Researcher: A methionine on a helix of the target, the PTS lactose/cellobiose transporter subunit IIA from Entomoplasmatales, lies amid the site our nanobody covers.

The target sequence is: MEKVSTIDISMQLIGISGDSKATALVAIKKAKSGDFDKAWELCNTAKEKLTEVHKIHAEIIQTEAAGKNYDINTLYIHAQDHFTSAMIINDLAENIIELYELNKK

The starting nanobody is: EVQLVESGGGVVQPGGSLRLSCAASGSFDSINIMAWYRQAPGKQRELVALILSDGFIYSADSVKGRFTISRVNAKDTVYLQMNSLRPEDTALYYCYMRVYSSSGTDAYWGQGTLVTVSS

Structure prediction before any mutation:
């Protein structure tokens, strides 16, 4: 009956996922300009931020497994989209950086 | 360093309107989240409304239909138009922004602007 608020969790998911995505996109730009040391450094930073988001997501799962119901609203749904986008961008960034490295001799 | 400059608070009668504004200044690349929070005496700080860089908007149920958030990206400014104000809207209103810059990503808070709704 009583629902657990999702506002704080959603702000965390959006914020940290956004940080990860922005960092991964900059990593790709560094690879494009030939700075592969910085590109991989930033790529790893983006992955560390994604690990933080995974921890928040795990807490959500544990709370629901304990029988508590989260309040599902448009903010929470949109926050999950940001989390998914960050995972996808991080996977692509690694491959894009590798492609730039292969195209340089 | 990023600074948030808030304005627009004040004293207003029930049913009245106020427009809050908050501008970011300093060195940064982009702003991911712009939001307004509020804290009434004896209560926890709560989200009032937010607007994301992708255009997504969310408002708390207690202010839906009465408060409108907007942003002007060219000026790095977020607004909160507050209509049909009620005494329970009396609070210290805080601007919040999550900002990306060359030194990393950080969250910033304004110092707060007081809104008092009383007869």
């Amino acid at each position: 009956m009583e629902k657990v608020s999702t506002i704080d969790i959603s702000m965390q998911l959006i914020g940290i996922s956004g940080d990860s995505k922005a960092t991964a996109l900059v990593a790709i730009k560094k690879a494009k300009s030939g700075d592969f040391d910085k590109a991989w450094e930033l790529c790893n930073t983006a992955k560390e931020k994604l690990t933080e988001v995974h921890k928040i997501h795990a807490e959500i799962i544990q709370t629901e497994a304990a029988g508590k119901n989260y309040d599902i609203n448009t903010l929470y749904i949109h926050a999950q989209d940001h989390f998914t986008s960050a995972m996808i961008i991080n996977d692509l960034a690694e491959n894009i950086i590798e492609l730039y490295e292969l195209n340089k001799k | 360093e990023v600074q948030l400059v808030e304005s627009g608070g004040g004293v207003v009668q029930p049913g009245g309107s106020l427009r809050l504004s908050c501008a970011a200044s300093g060195s940064f690349d982009s702003i991911n989240i712009m939001a307004w929070y509020r804290q009434a005496p004896g209560k926890q700080r709560e989200l009032v409304a937010l607007i994301l860089s992708d255009g997504f908007i969310y408002s708390a149920d207690s202010v839906k239909g009465r408060f409108t958030i907007s942003r002007v990206n060219a000026k790095d400014t977020v607004y909160l138009q507050m209509n049909s104000l009620r005494p329970e809207d009396t609070a210290l209103y805080y601007c919040y922004m999550r900002v990306y810059s060359s030194s990393g990503t950080d969250a910033y808070w304004g110092q707060g602007t007081l809104v008092t709704v009383s007869s």

Numbering is sequential along each chain. How does the binder sit?

Modeller: All structures and outcomes here are expectations from a structure prediction model, and real binding may differ. Binder Ile33, Tyr37, Leu50 and Tyr96 surround that methionine, Met11. CDR2 reaches target Leu75 and His78, while CDR3 lies along target Gly15 to Val26.

Researcher: What happens with p.Leu52Ile in CDR2 and p.Asp106Gly in CDR3?

Modeller: The pair is computed to be favorable and becomes the parent sequence. Ile52 rests against target Ile14 as leucine does, and neither residue at 106 makes steady contact. Removing an acid near target Asp19 might help, but the contacts single out neither swap.

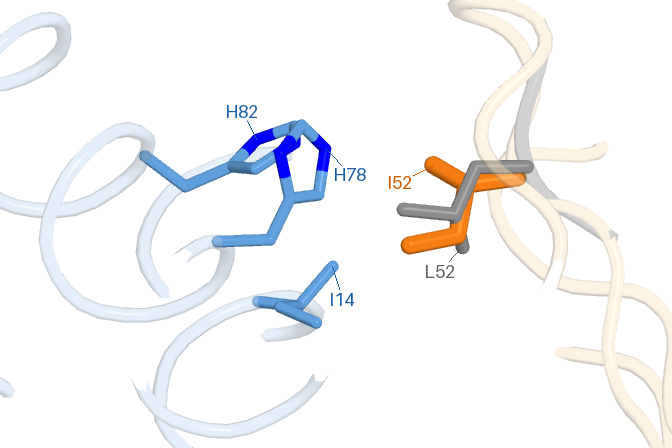
The p.Leu52Ile swap beside target Ile14, His78 and His82, with the old side chain gray, the new one orange and target residues blue. Here and below, any dashes link polar atoms that lie close in one sampled model; the text counts only contacts that most of the models share.

Researcher: And p.Ile52Leu together with p.Val99Ile in CDR3?

Modeller: The score is about level, so the parent sequence stays. Either isomer at 52 meets target Ile14, and position 99 has no lasting contact before or after.

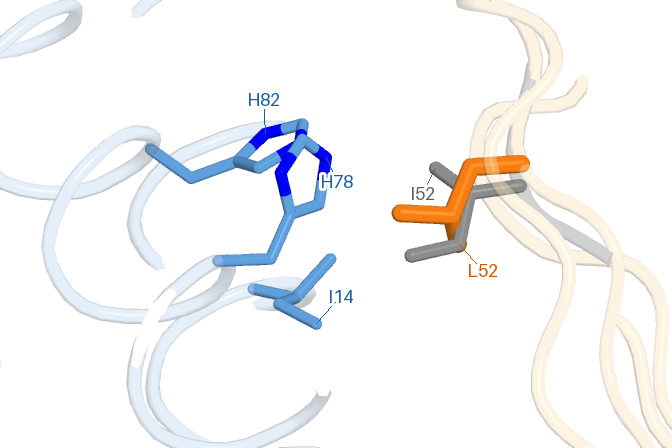
The p.Ile52Leu swap with target Ile14, His78 and His82.

Researcher: What about p.Tyr96Glu and p.Arg98Lys, both in CDR3?

Modeller: This variant is expected to hurt and is dropped. Glu96 gives up the tyrosine's packing on target Met11. Lys98 loses arginine's contact with Gly15 and salt bridge to Asp19, only grazing target Asp8 and Met11. The pose shifts, and either swap could be responsible.

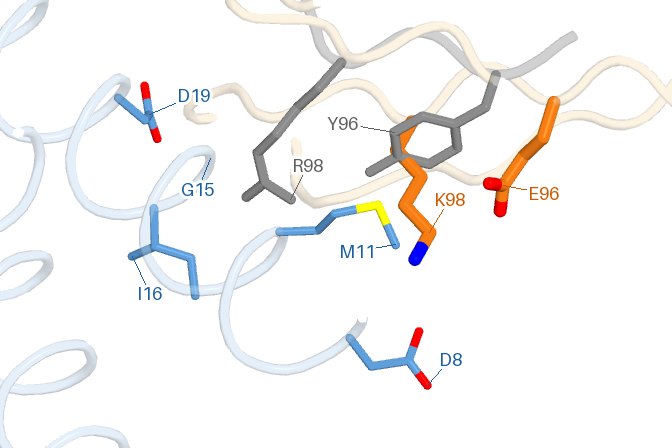
The p.Tyr96Glu and p.Arg98Lys swaps with target Asp8, Met11, Gly15 and Asp19.

Researcher: How does p.Arg98Phe fare alongside p.Thr105Gly in the same loop?

Modeller: It is computed to be roughly neutral, leaving the parent sequence in place. Phe98 still covers target Gly15, but both the salt bridge and Thr105's hydrogen bond to target Asp19 disappear. Binder Tyr100 now leans on Asp19, which may compensate. The salt bridge appears dispensable.

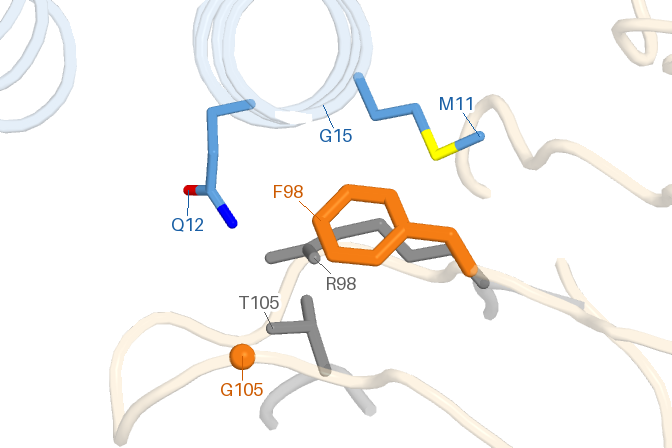
The p.Arg98Phe and p.Thr105Gly swaps near target Met11, Gln12 and Gly15, with the old binder laid onto the new pose.

Researcher: And p.Arg98Trp alone?

Modeller: That is superior by the score and is carried forward. In place of the salt bridge, Trp98 spreads over target Gly15, Ile16 and Asp19, hydrogen bonding to the Gly15 backbone and to Asp19. Glycine leaves a flat patch on a helix, which plausibly suits a broad ring with its own hydrogen bond donor. Binder Tyr100 also gains a hydrogen bond to target Thr23, although Thr105 loses its bond to Asp19.

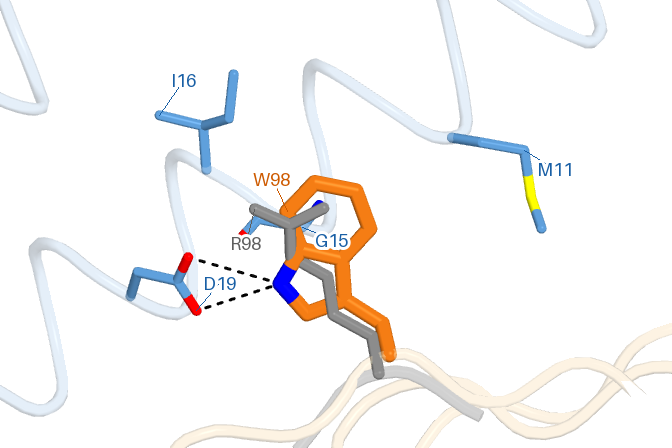
The p.Arg98Trp swap with target Met11, Gly15, Ile16 and Asp19.

Researcher: What does p.Ala107Pro do, late in CDR3?

Modeller: Little change is expected, and the parent sequence keeps alanine. Neither residue holds a contact with the target. Binder Thr105 recovers its hydrogen bond to Asp19, without evident benefit.

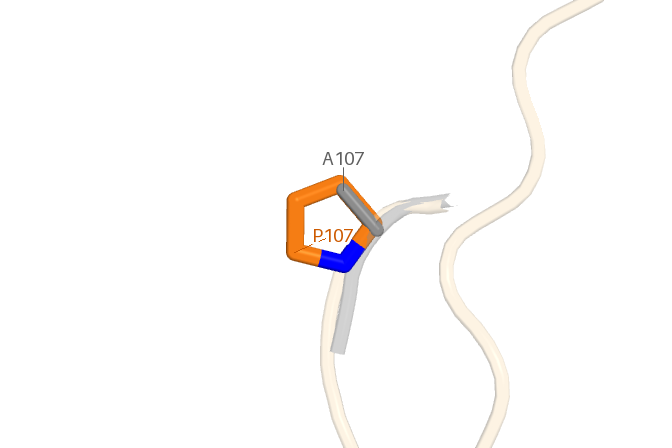
The p.Ala107Pro swap, with no target residue close enough to draw.

Researcher: What about p.Trp98Phe with p.Tyr100Phe?

Modeller: Together they are computed to be strongly unfavorable, and neither is kept. The rings lose their donors, and their hydrogen bonds to target Gly15, Asp19 and Thr23 go. The pose shifts, putting Phe98 on Met11 and Phe100 on Gly15, and binder Asn32 loses its bond to the target's Ile14 backbone. Those polar groups may hold the loop in register. Phe98 is tolerated in the earlier variant that retains Tyr100, so it cannot simply take all the blame.

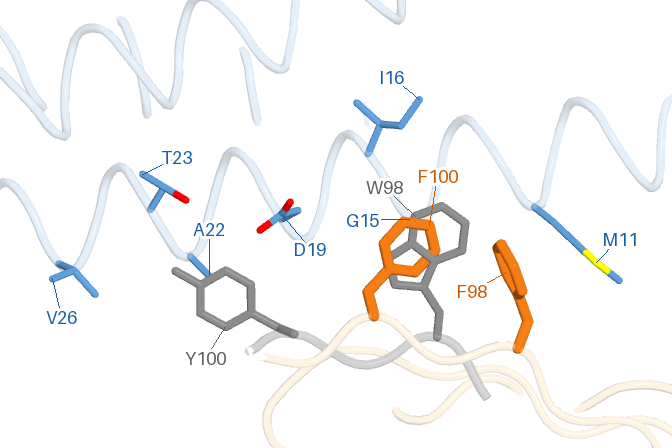
The p.Trp98Phe and p.Tyr100Phe swaps along target Met11, Gly15, Asp19, Ala22 and Thr23.

Researcher: In CDR1, what comes of p.Ile33Gln?

Modeller: The variant is inferior by the score, so isoleucine stays. Glutamine still touches target Ile14 but trades packing on Met11 for a hydrogen bond to its backbone. Meanwhile, binder Asn32, Trp98 and Tyr100 each lose a hydrogen bond. A polar amide seems a poor exchange between two greasy side chains.

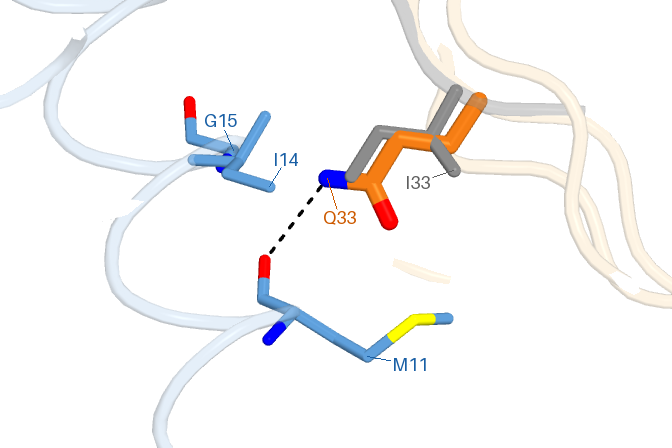
The p.Ile33Gln swap with target Met11, Ile14 and Gly15.

Researcher: And p.Tyr58Val in CDR2?

Modeller: It is expected to hurt badly and is set aside. Tyrosine spans target Asn73, in a loop, and Leu75, whereas valine reaches only Leu75. The ring's length probably matters at this edge of the site.

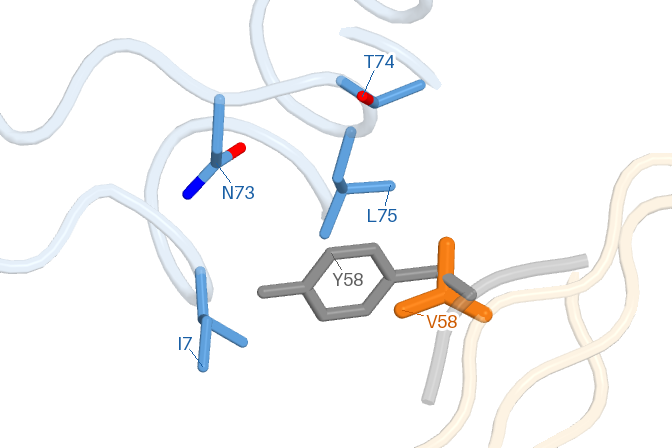
The p.Tyr58Val swap with target Ile7, Asn73, Thr74 and Leu75.

Researcher: How about nearby p.Phe56Leu?

Modeller: By the score it is far inferior, and the parent sequence stands. Phenylalanine covers target Thr74, Leu75 and His78, but leucine keeps only His78, and binder Tyr58 slips off Asn73. Hydrophobicity alone seems insufficient without the wide, flat ring.

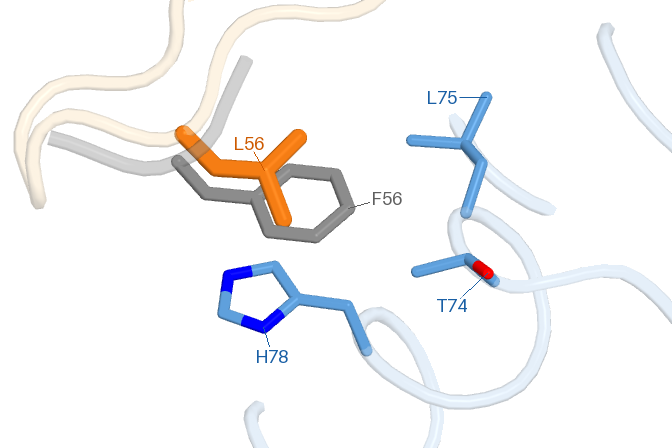
The p.Phe56Leu swap with target Thr74, Leu75 and His78.

Researcher: What of p.Leu50Val in CDR2 plus p.Thr105Ser?

Modeller: These swaps are expected to help, and both enter the parent sequence. Val50 keeps leucine's contacts with target Met11 and Leu75, while Ser105 lies against Asp19 as threonine does. Smaller side chains may fit more easily, but the unchanged partners neither explain the gain nor assign it.

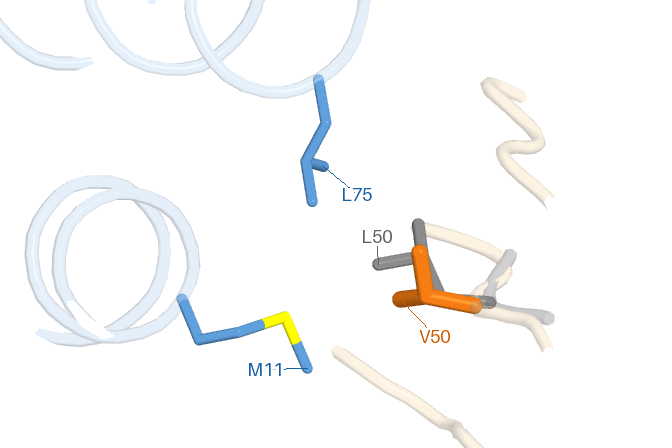
The p.Leu50Val swap with target Met11 and Leu75.

Researcher: And p.Val99Leu?

Modeller: It is computed to make little difference and is not adopted. Valine merely brushes target Asp19 and leucine has no steady partner, so there is little to lose.

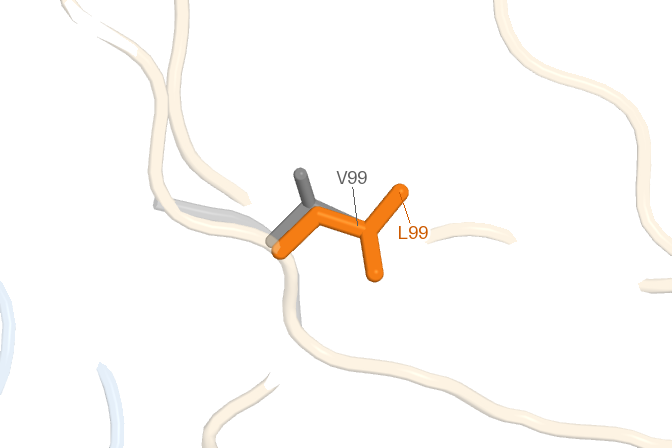
The p.Val99Leu swap, with no target residue near enough to show.

Researcher: What follows from p.Ile33Val with p.Asp54Tyr in CDR2?

Modeller: The combination is computed to be highly unfavorable and is discarded. The shorter Val33 hardly reaches target Met11 and Ile14. Tyr54 finds no stable contact, forfeiting aspartate's hydrogen bonds to target His78 and His82. Binder Asn32 and Tyr37 also lose their holds on Ile14 and Met11, respectively. With both packing and polar contacts disturbed, the cost cannot be divided between the swaps.

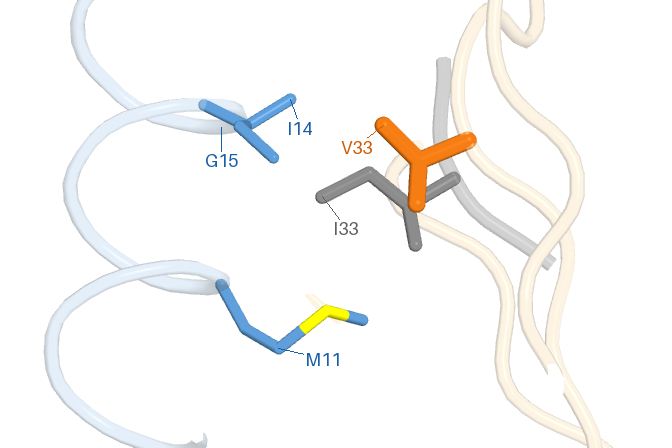
The p.Ile33Val swap with target Met11, Ile14 and Gly15.

Researcher: What about p.Ser105Gly?

Modeller: The score hardly moves, and serine remains. Glycine drops the contact with target Asp19, suggesting that this touch contributes little.

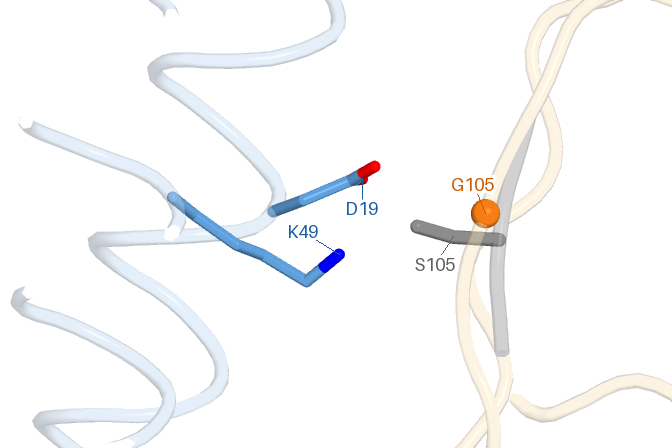
The p.Ser105Gly swap with target Asp19 and Lys49.

Researcher: And p.Ser105Leu with p.Gly106Ser?

Modeller: That pair is expected to hurt a great deal, so it is left out. Leu105 extends beyond target Asp19 onto Gly15 and Ile16, while Ser106 loses glycine's faint touch on Asp19. Binder Trp98 and Asn32 lose their hydrogen bonds to the target backbone, and Tyr96 leaves Met11. Leucine may crowd the tryptophan's patch, though losing glycine's flexibility could also matter.

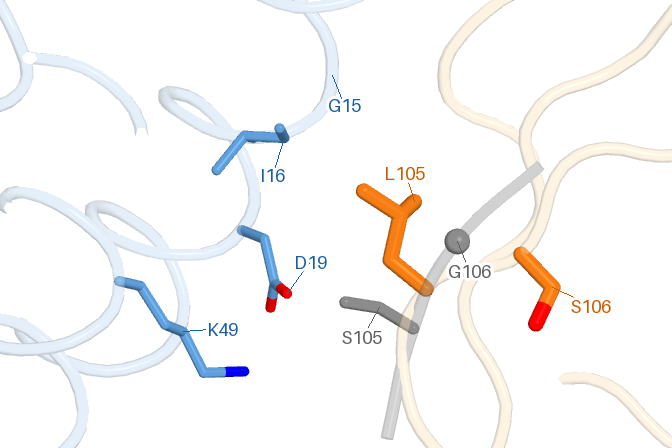
The p.Ser105Leu and p.Gly106Ser swaps with target Gly15, Ile16, Asp19 and Lys49.

Researcher: How does p.Ile52Val compare?

Modeller: It is computed to be about equivalent, and the parent sequence is unchanged. Valine still reaches target Ile14, so this position appears to accept several aliphatic shapes.

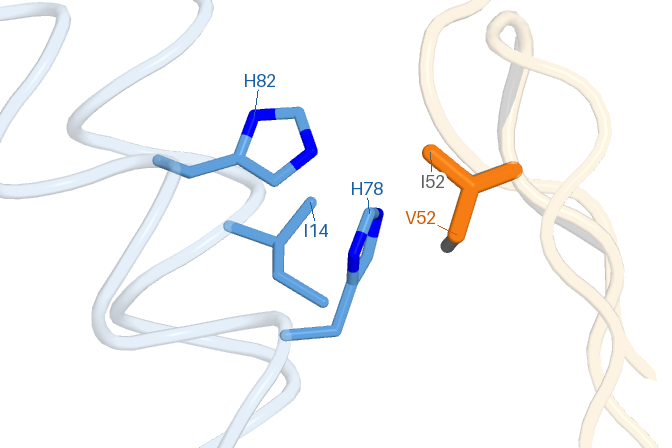
The p.Ile52Val swap with target Ile14, His78 and His82.

Researcher: Which design is best overall?

Modeller: The one carrying p.Leu50Val, p.Leu52Ile, p.Arg98Trp, p.Thr105Ser and p.Asp106Gly. It is far superior to the start by the score, with a confidently predicted interface.

Its sequence is: EVQLVESGGGVVQPGGSLRLSCAASGSFDSINIMAWYRQAPGKQRELVAVIISDGFIYSADSVKGRFTISRVNAKDTVYLQMNSLRPEDTALYYCYMWVYSSSGSGAYWGQGTLVTVSS

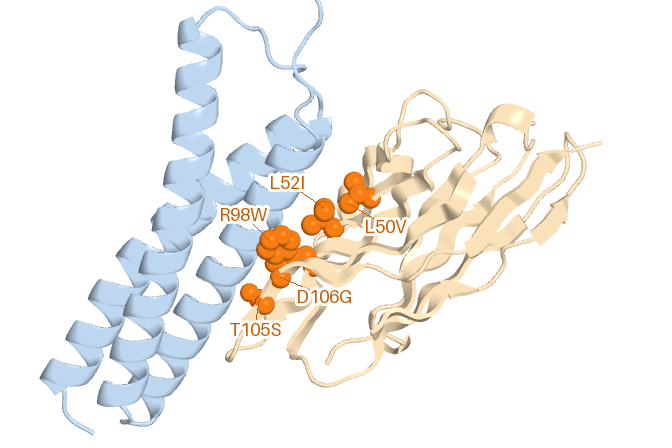
The whole final complex, with the target pale blue, the binder pale orange and side chains differing from the start as orange spheres.

Researcher: So what does this target want from a binder?

Modeller: The predictions favor nonpolar cover for target Met11 and Ile14, supplied by binder Ile33, Tyr37, Val50, Tyr96 and an aliphatic residue at 52. They favor aromatic rings at binder 56 and 58, over target Asn73 to His78. Along target Gly15 to Thr23, they favor rings that also donate hydrogen bonds: Trp98, the only gain traced to a single swap, and probably Tyr100. Binder Asp54's bonds to the two histidines and Asn32's to the Ile14 backbone look worth preserving, though neither is tested alone.

Binder positions 99 and 107 tolerate the swaps tried, while small residues seem safest at 105 and 106. The predictions argue against polar replacements beside target Met11, smaller aliphatic residues in place of the CDR2 rings, and added bulk that competes with binder Trp98.